Fitting a minibinder to a DksA/TraR zinc finger protein

The surface covered by this binder was mostly helical, a stretch of hydrophobic side chains bordered by glutamates and arginines. It belonged to a zinc finger DksA/TraR C4-type domain-containing protein from Spirochaetota, and the sequence used may represent just one domain.

The target sequence was: MDKKLLHQKEENIKNLIEQLRQTNEFLQKETGVIAPSVSLGRVTRMEAIGEKAINEHALSLNIQRINRLENALKRIEQGTYGLCIRCAKEIPEGRLEQVPEALLCVCCAEKKR

The starting binder, 76 residues long, was: SSKAKKFIKILKKMGKTISKDYDKISPKKVRKIHKKLKKILKKVAKRSGNDDEDKKRLKKFILIAQIFLDHLLAQD

Here is the predicted structure of the unmutated complex.
């Protein structure tokens, strides 16, 4: 992979991590008590508990993604970014554009199913 | 309100689908759910006043829906 392209991907990954951290800070502030609202109708305590659970699930997914993105930064530094961890073949560029933290090529991803 | 109850139901379905059977749900279905949630939130925001708490709640649910969509798209 071209060194200029790797630097661009590294910068994009760093920006994405920062964006996800800011989202987590916002969601953490909003896991508390949910005030009733006229526009949304009256929210019961049981409905508020369910919304908190969904919020906490999203936070967990976001934290897991940040960890994968940090690993992608380490792979850029190590010279292994964009290579499948199972077969060492190149991960398609279209895949890396959508999922910069991807670790498997299409073939190995299908076998893991 | 009826709209608020429908919105909460959709969020609970999304959470249940992702936590239990996400291997069986396609990104196409997730995009449809995400679009439906955005449409409902837009209608609620249009009818609600300028209450900052309502705007924060809508922002929260839009971000949650996006996180679920990104998670499903990231699966190999």
């Amino acid at each position: 992979m071209d060194k200029k392209l790797l630097h661009q991907k590294e910068e994009n990954i760093k920006n994405l991590i920062e964006q996800l951290r800011q989202t987590n800070e916002f969601l953490q502030k909003e896991t508390g008590v949910i005030a009733p609202s006229v526009s949304l109708g009256r929210v019961t305590r049981m409905e508020a508990i369910g919304e908190k659970a969904i919020n906490e699930h999203a936070l967990s997914l976001n934290i897991q993604r940040i960890n994968r993105l940090e690993n992608a930064l380490k792979r850029i530094e190590q010279g292994t970014y964009g290579l499948c961890i199972r077969c060492a073949k190149e991960i398609p560029e279209g895949r890396l554009e959508q999922v910069p933290e991807a670790l498997l090529c299409v073939c190995c991803a299908e076998k893991k199913r | 309100s009826s709209k608020a109850k429908k919105f909460i139901k959709i969020l609970k379905k999304m959470g249940k689908t992702i936590s239990k059977d996400y291997d069986k749900i396609s990104p196409k279905k997730v995009r449809k759910i995400h679009k439906k949630l955005k449409k409902i939130l837009k209608k609620v925001a249009k009818r609600s006043g300028n209450d900052d708490e309502d705007k924060k709640r809508l922002k929260k649910f839009i971000l949650i829906a996006q996180i679920f969509l990104d998670h499903l798209l990231a699966q190999d």

The binder laid its third helix across the target, with its first helix alongside. All structures and binding effects here were computed rather than measured, and may be mistaken. Each design added a few swaps to the best binder found up to that point, which we will call the parent sequence.

The first mutant was I8Y/I67L/A74E; predicted binding was greatly diminished. In the parent sequence, I67 sat against the target's A58, L61 and N62, A74 met target R95 and V99, and I8 grazed target E51. The mutant could not be placed reliably on the target, so there were no new contacts to show which swap did the damage.

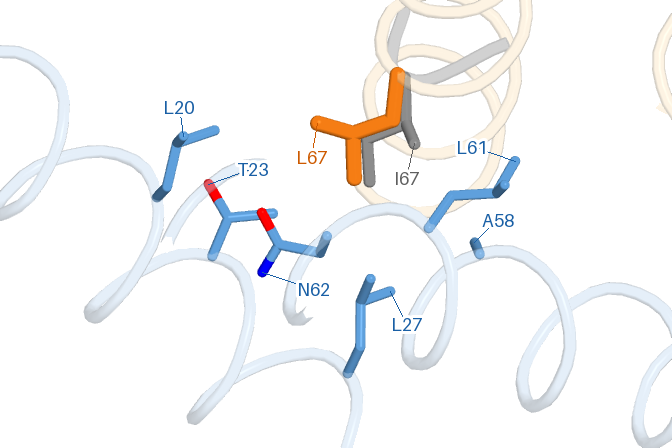
Binder swap I67L is shown near target A58, L61 and N62, with the old side chain gray, the new one orange and the target's residues blue. Throughout, dashed lines are the polar contacts of just the one model drawn; the text goes by what most predictions agree on, which may be fewer bonds.

A quick pass on I8T/L11Y/R57I suggested no real change in predicted binding. On the first helix, T8 hydrogen-bonded to the backbone of target L40, and the larger Y11 reached target V43, E47 and E51. On the third, I57 gave up arginine's salt bridge to target E51 and rested on P36 and L40. Gains and losses may have cancelled.

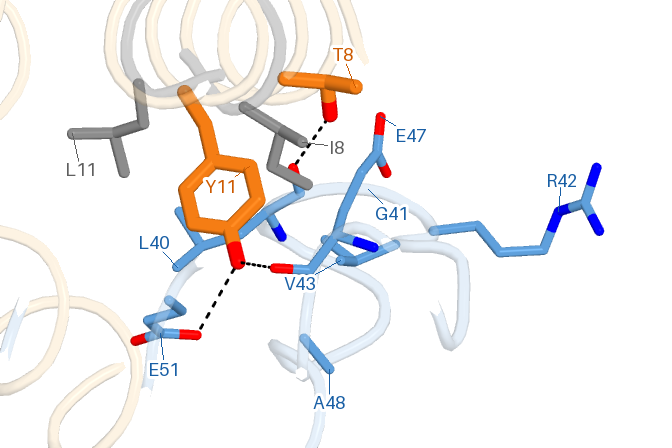
Binder swaps L11Y and I8T are shown near target L40, V43, E47 and E51, with the old binder laid onto the new pose.

Against the target, the D54T/R57Y/A74Q form was predicted to perform on a par with the parent sequence. T54 kept a hydrogen bond to target S39 but not S37. Y57 replaced the salt bridge to target E51 with a hydrogen bond, and Q74 traded a backbone bond to target R95 for bonds to R68 and E101. These polar partnerships appeared exchangeable.

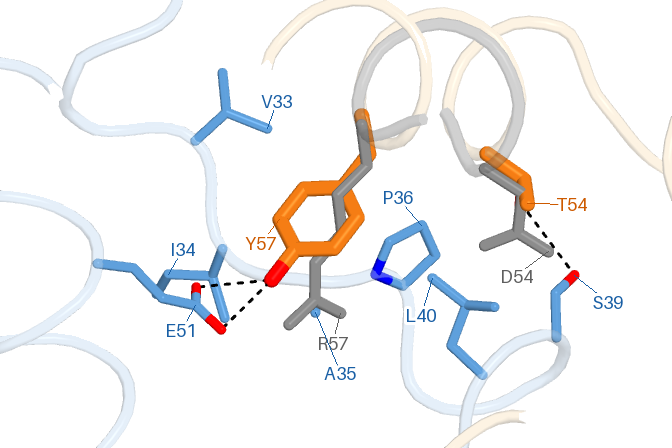
Binder swaps R57Y and D54T are shown with target P36, S39, L40 and E51.

Next came mutant A4L/I64V; modelled binding was preserved. Midway along the third helix, I64 had touched target I54, N55 and A58, whereas valine, one carbon smaller, held only A58. Near the binder's start, L4 lost alanine's faint touch on target L40.

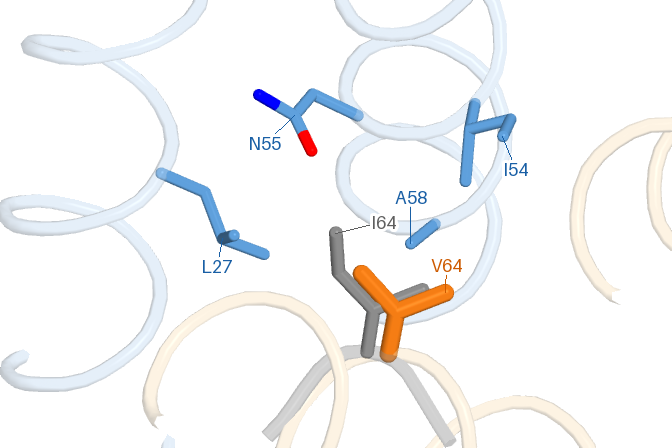
Binder swap I64V is shown with target I54, N55 and A58.

A quick look at K59D/I67M pointed to a large loss of predicted binding, and no dependable pose emerged. K59 had lain against target F26, which a short, charged aspartate would cover poorly. Flexible methionine may also have fitted less well than isoleucine against target A58, L61 and N62. Position 67 had now changed in both large losses, though never alone.

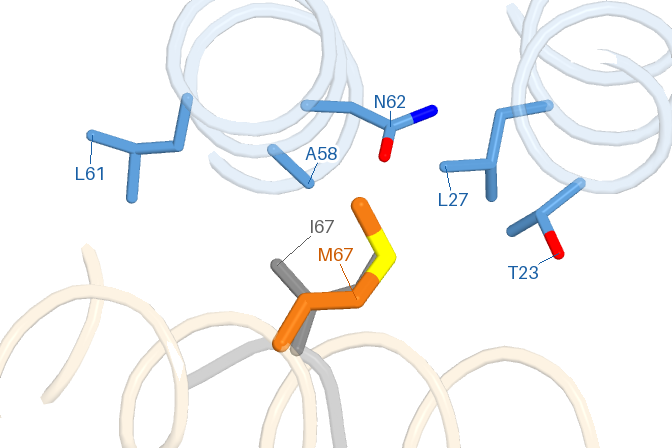
Binder swap I67M is shown with target A58, L61 and N62.

The I18L/F61M/I64M form was computed to bind about as well as the parent sequence. L18 loosened its hold on target H57, and M61 lost the ring's contact with target E51. M64, however, kept isoleucine's partners and extended to target L27. All these swaps retained hydrophobic character, perhaps why they were tolerated.

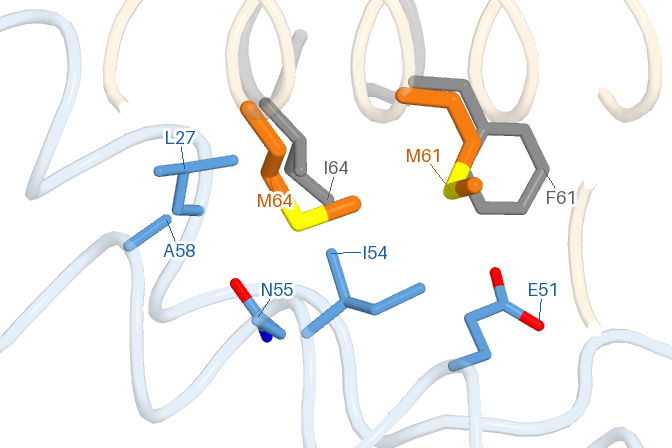
Binder swaps I64M and F61M are shown with target L27, E51, I54, N55 and A58.

In mutant A4L/K56I/D76N, predicted binding was enhanced. Early in the third helix, K56 had leaned on target E30; isoleucine kept that contact and added F26, a natural partner for a hydrophobic side chain. At the binder's tail, N76 made a backbone hydrogen bond with target R95, which aspartate had only brushed. L4 had no lasting contact, but nearby K5, I8 and L11 engaged target E47, E51 and I54. The credit could not be divided, and all three swaps entered the new parent sequence.

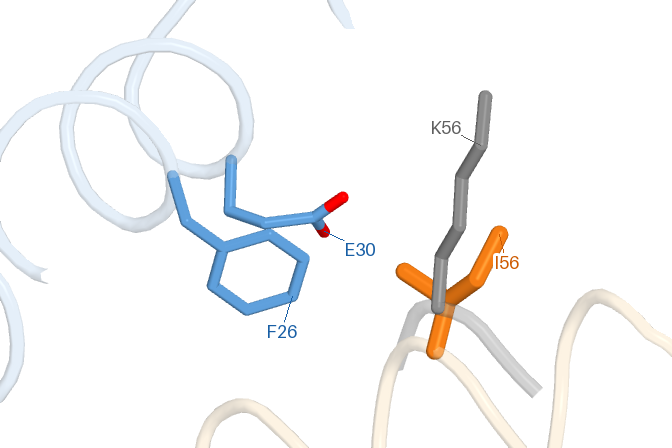
Binder swap K56I is shown with target F26 and E30.

A pass on I56V/K59R/I67A suggested that it hurt predicted binding. V56 and R59 both stayed on target F26, although valine lost E30. Alanine at 67 reached only target A58, abandoning L61 and N62, and the binder shifted. Together with the leucine and methionine designs, this suggested that the site preferred both the size and the shape of isoleucine.

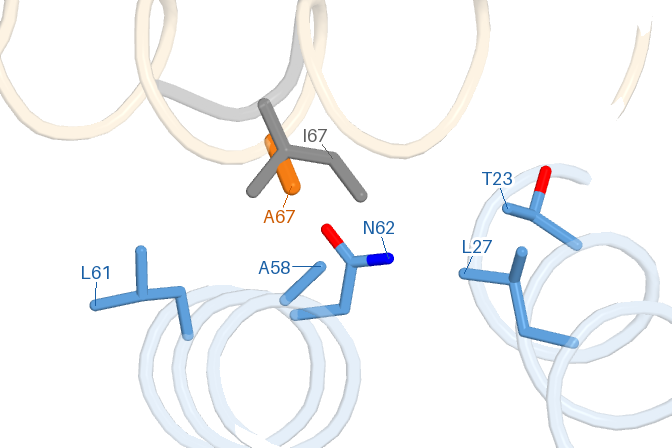
Binder swap I67A is shown with target A58, L61 and N62.

Against the target, the D51Y/L63S form came out level with the parent sequence in the prediction. Loop residue 51 went from no stable contact to skimming target S39. L63 had rested on target T23 and F26, which the small, polar serine hardly reached. The contacts did not explain why that loss was tolerated.

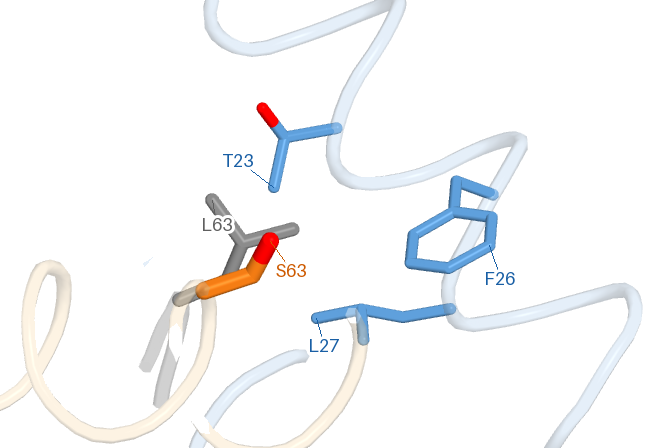
Binder swap L63S is shown with target T23, F26 and L27.

The next mutant was L11T/F61H/D70L; computed binding was diminished. T11 and H61, both more polar than the residues they replaced, let go of target I54, and H61 scarcely met E51. Leucine at 70 could not keep aspartate's salt bridge to target R65, and the pose moved. Lost hydrophobic cover, lost charge pairing or both could have been responsible.

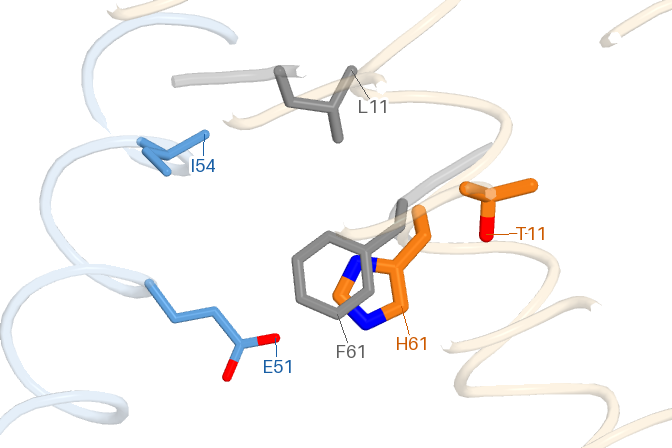
Binder swaps F61H and L11T are shown with target E51 and I54.

On a quick pass, E53Q/L63F/I64L seemed to hurt predicted binding badly. Residue 53 had no firm contact before or after, and F63 kept target T23 and F26. L64, though, left target I54, N55 and A58 for L27. The tolerated valine and methionine had both retained A58, so losing it may have mattered, although the bulkier ring at 63 could also have contributed.

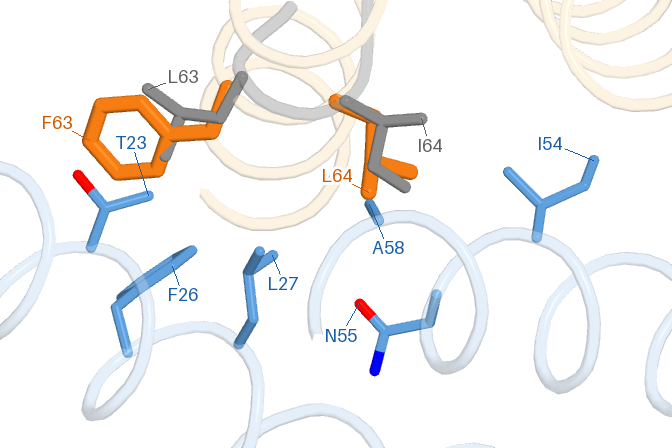
Binder swaps I64L and L63F are shown with target T23, F26, L27, I54, N55 and A58.

Against the target, the R31N/H71Q form was predicted to outperform the parent sequence. Residue 31, on the second helix, made no sustained contact in either form. Late in the third helix, glutamine preserved histidine's contact with target L61 and added a hydrogen bond to R68. An amide oxygen is a good acceptor for arginine, making this the likelier source of the gain, though it was not tested alone. Both swaps were carried forward.

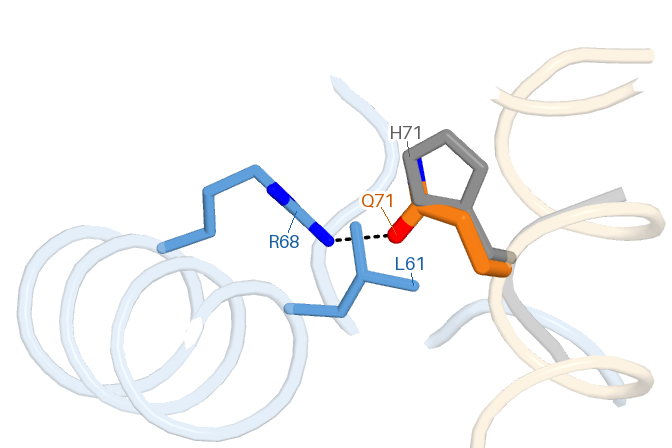
Binder swap H71Q is shown with target L61 and R68.

For mutant G15I/K16R/K60A, modelled binding was reduced. Glycine had just grazed target H57, while I15 pressed on I54. R16 remained unengaged, and A60 still touched target E30. Elsewhere on the first helix, K5, I8 and K12 lost their contacts with target E47, E51 and G50, respectively. Bulk at 15 may have disturbed that helix, and new salt bridges to target E51 and R42 apparently did not compensate.

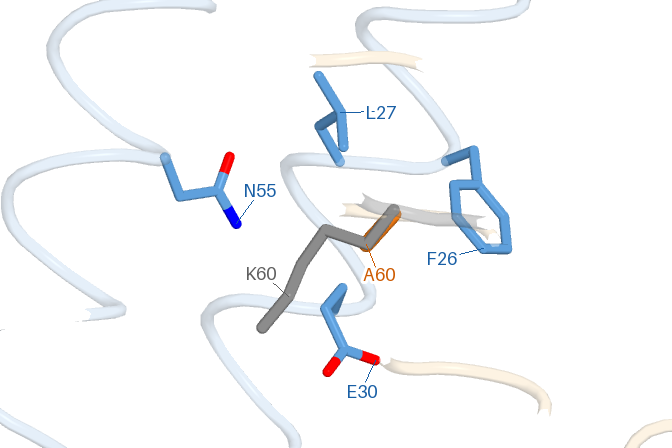
Binder swap K60A is shown with target F26, L27, E30 and N55.

A quick look at K5P/I8M/E53R suggested a neutral effect on predicted binding. Proline removed the salt bridge to target E47, M8 kept target E51 and added I54, and R53 lost a faint touch on target V38. The bridge from K5 was either dispensable or offset by the methionine.

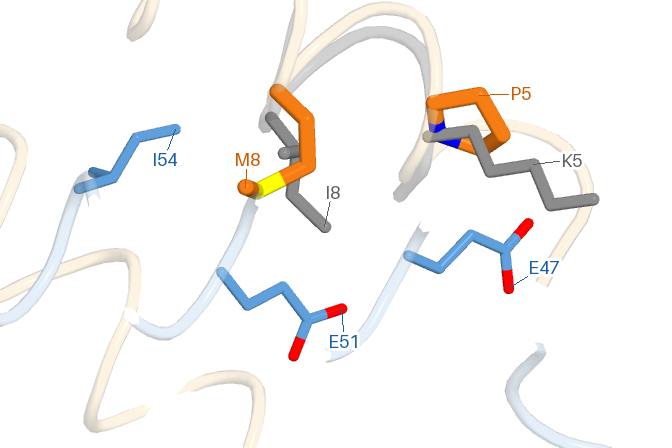
Binder swaps I8M and K5P are shown with target E47, E51 and I54.

The I18Q/D51Y form was expected to bind far worse than the parent sequence. I18 had covered target H57 and L61, and D51 by now formed a salt bridge with target R42; neither replacement held a contact. Since leucine had been tolerated at 18, hydrophobic character there may have mattered. D51Y had also been tolerated earlier, but with no bridge to lose, so it could not be cleared.

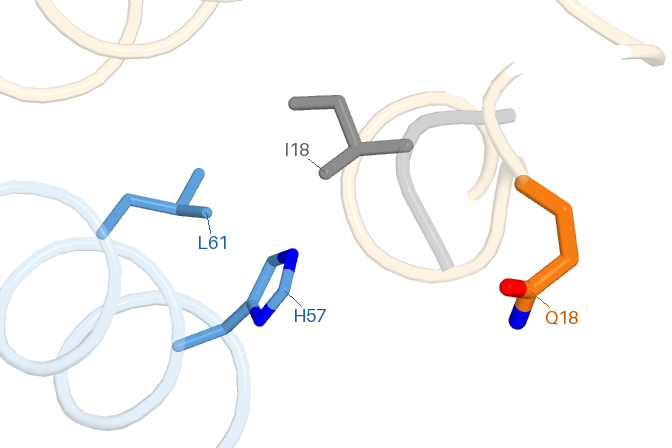
Binder swap I18Q is shown with target H57 and L61.

With mutant I8R/G15Q/R57K, predicted binding fell sharply. R8 added a salt bridge to its contact with target E51, while K57 lost one to the same residue. Q15 reached target I54 and hydrogen-bonded to H57, but binder K5, K12 and I18 came away from target E47, G50 and H57. Once more, enlarging G15 accompanied a loss, possibly by crowding the first helix.

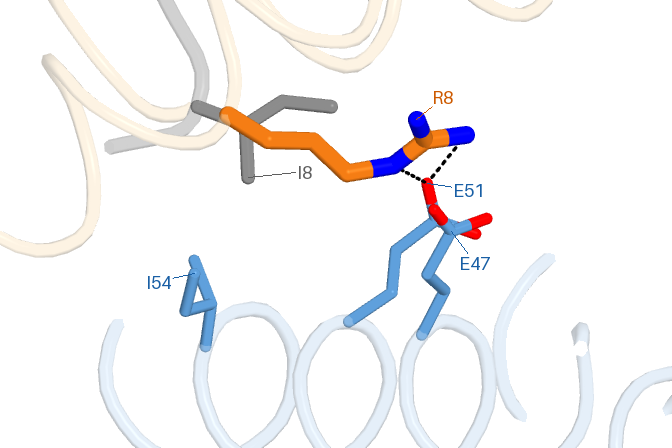
Binder swap I8R is shown with target E47, E51 and I54.

The best design overall therefore carried A4L/R31N/K56I/H71Q/D76N. It was predicted to bind far better than the starting binder, with a confidently modelled interface.

Its sequence was: SSKLKKFIKILKKMGKTISKDYDKISPKKVNKIHKKLKKILKKVAKRSGNDDEDKIRLKKFILIAQIFLDQLLAQN

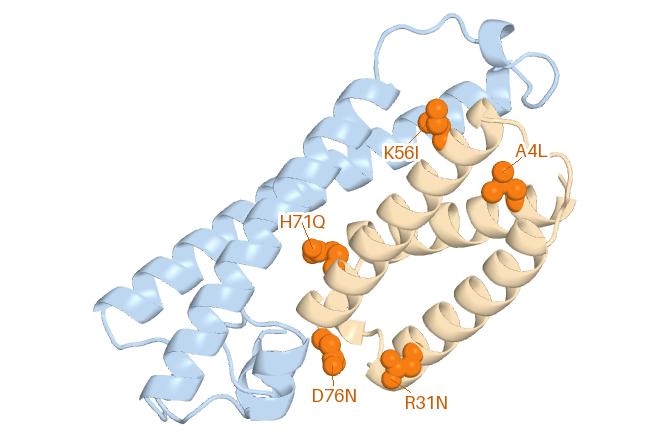
The whole final complex is shown with the target pale blue, the binder pale orange and the side chains that differ from the start as orange spheres.

So what did this target want? The predictions favored a hydrophobic face on the binder's third helix, with I64, I67 and the never-varied F68 covering the target helix from I54 to N62. At one end they favored isoleucine at binder position 56, beside target F26. At the other they favored polar partners for the target's arginines: binder D70 for R65, Q71 for R68 and backbone groups for R95. Support came from hydrophobic residues at binder positions 11, 18 and 61, glycine at 15, and aspartates at 51 and 54 facing target R42.

Because swaps always came in groups, the cautions remained inferences. The predictions argued against replacing binder I67, drawing residue 64 away from target A58, enlarging binder G15, or putting a polar residue at 18. Extra contacts alone were no assurance of a gain, and the favored designs added theirs while leaving the central packing largely intact.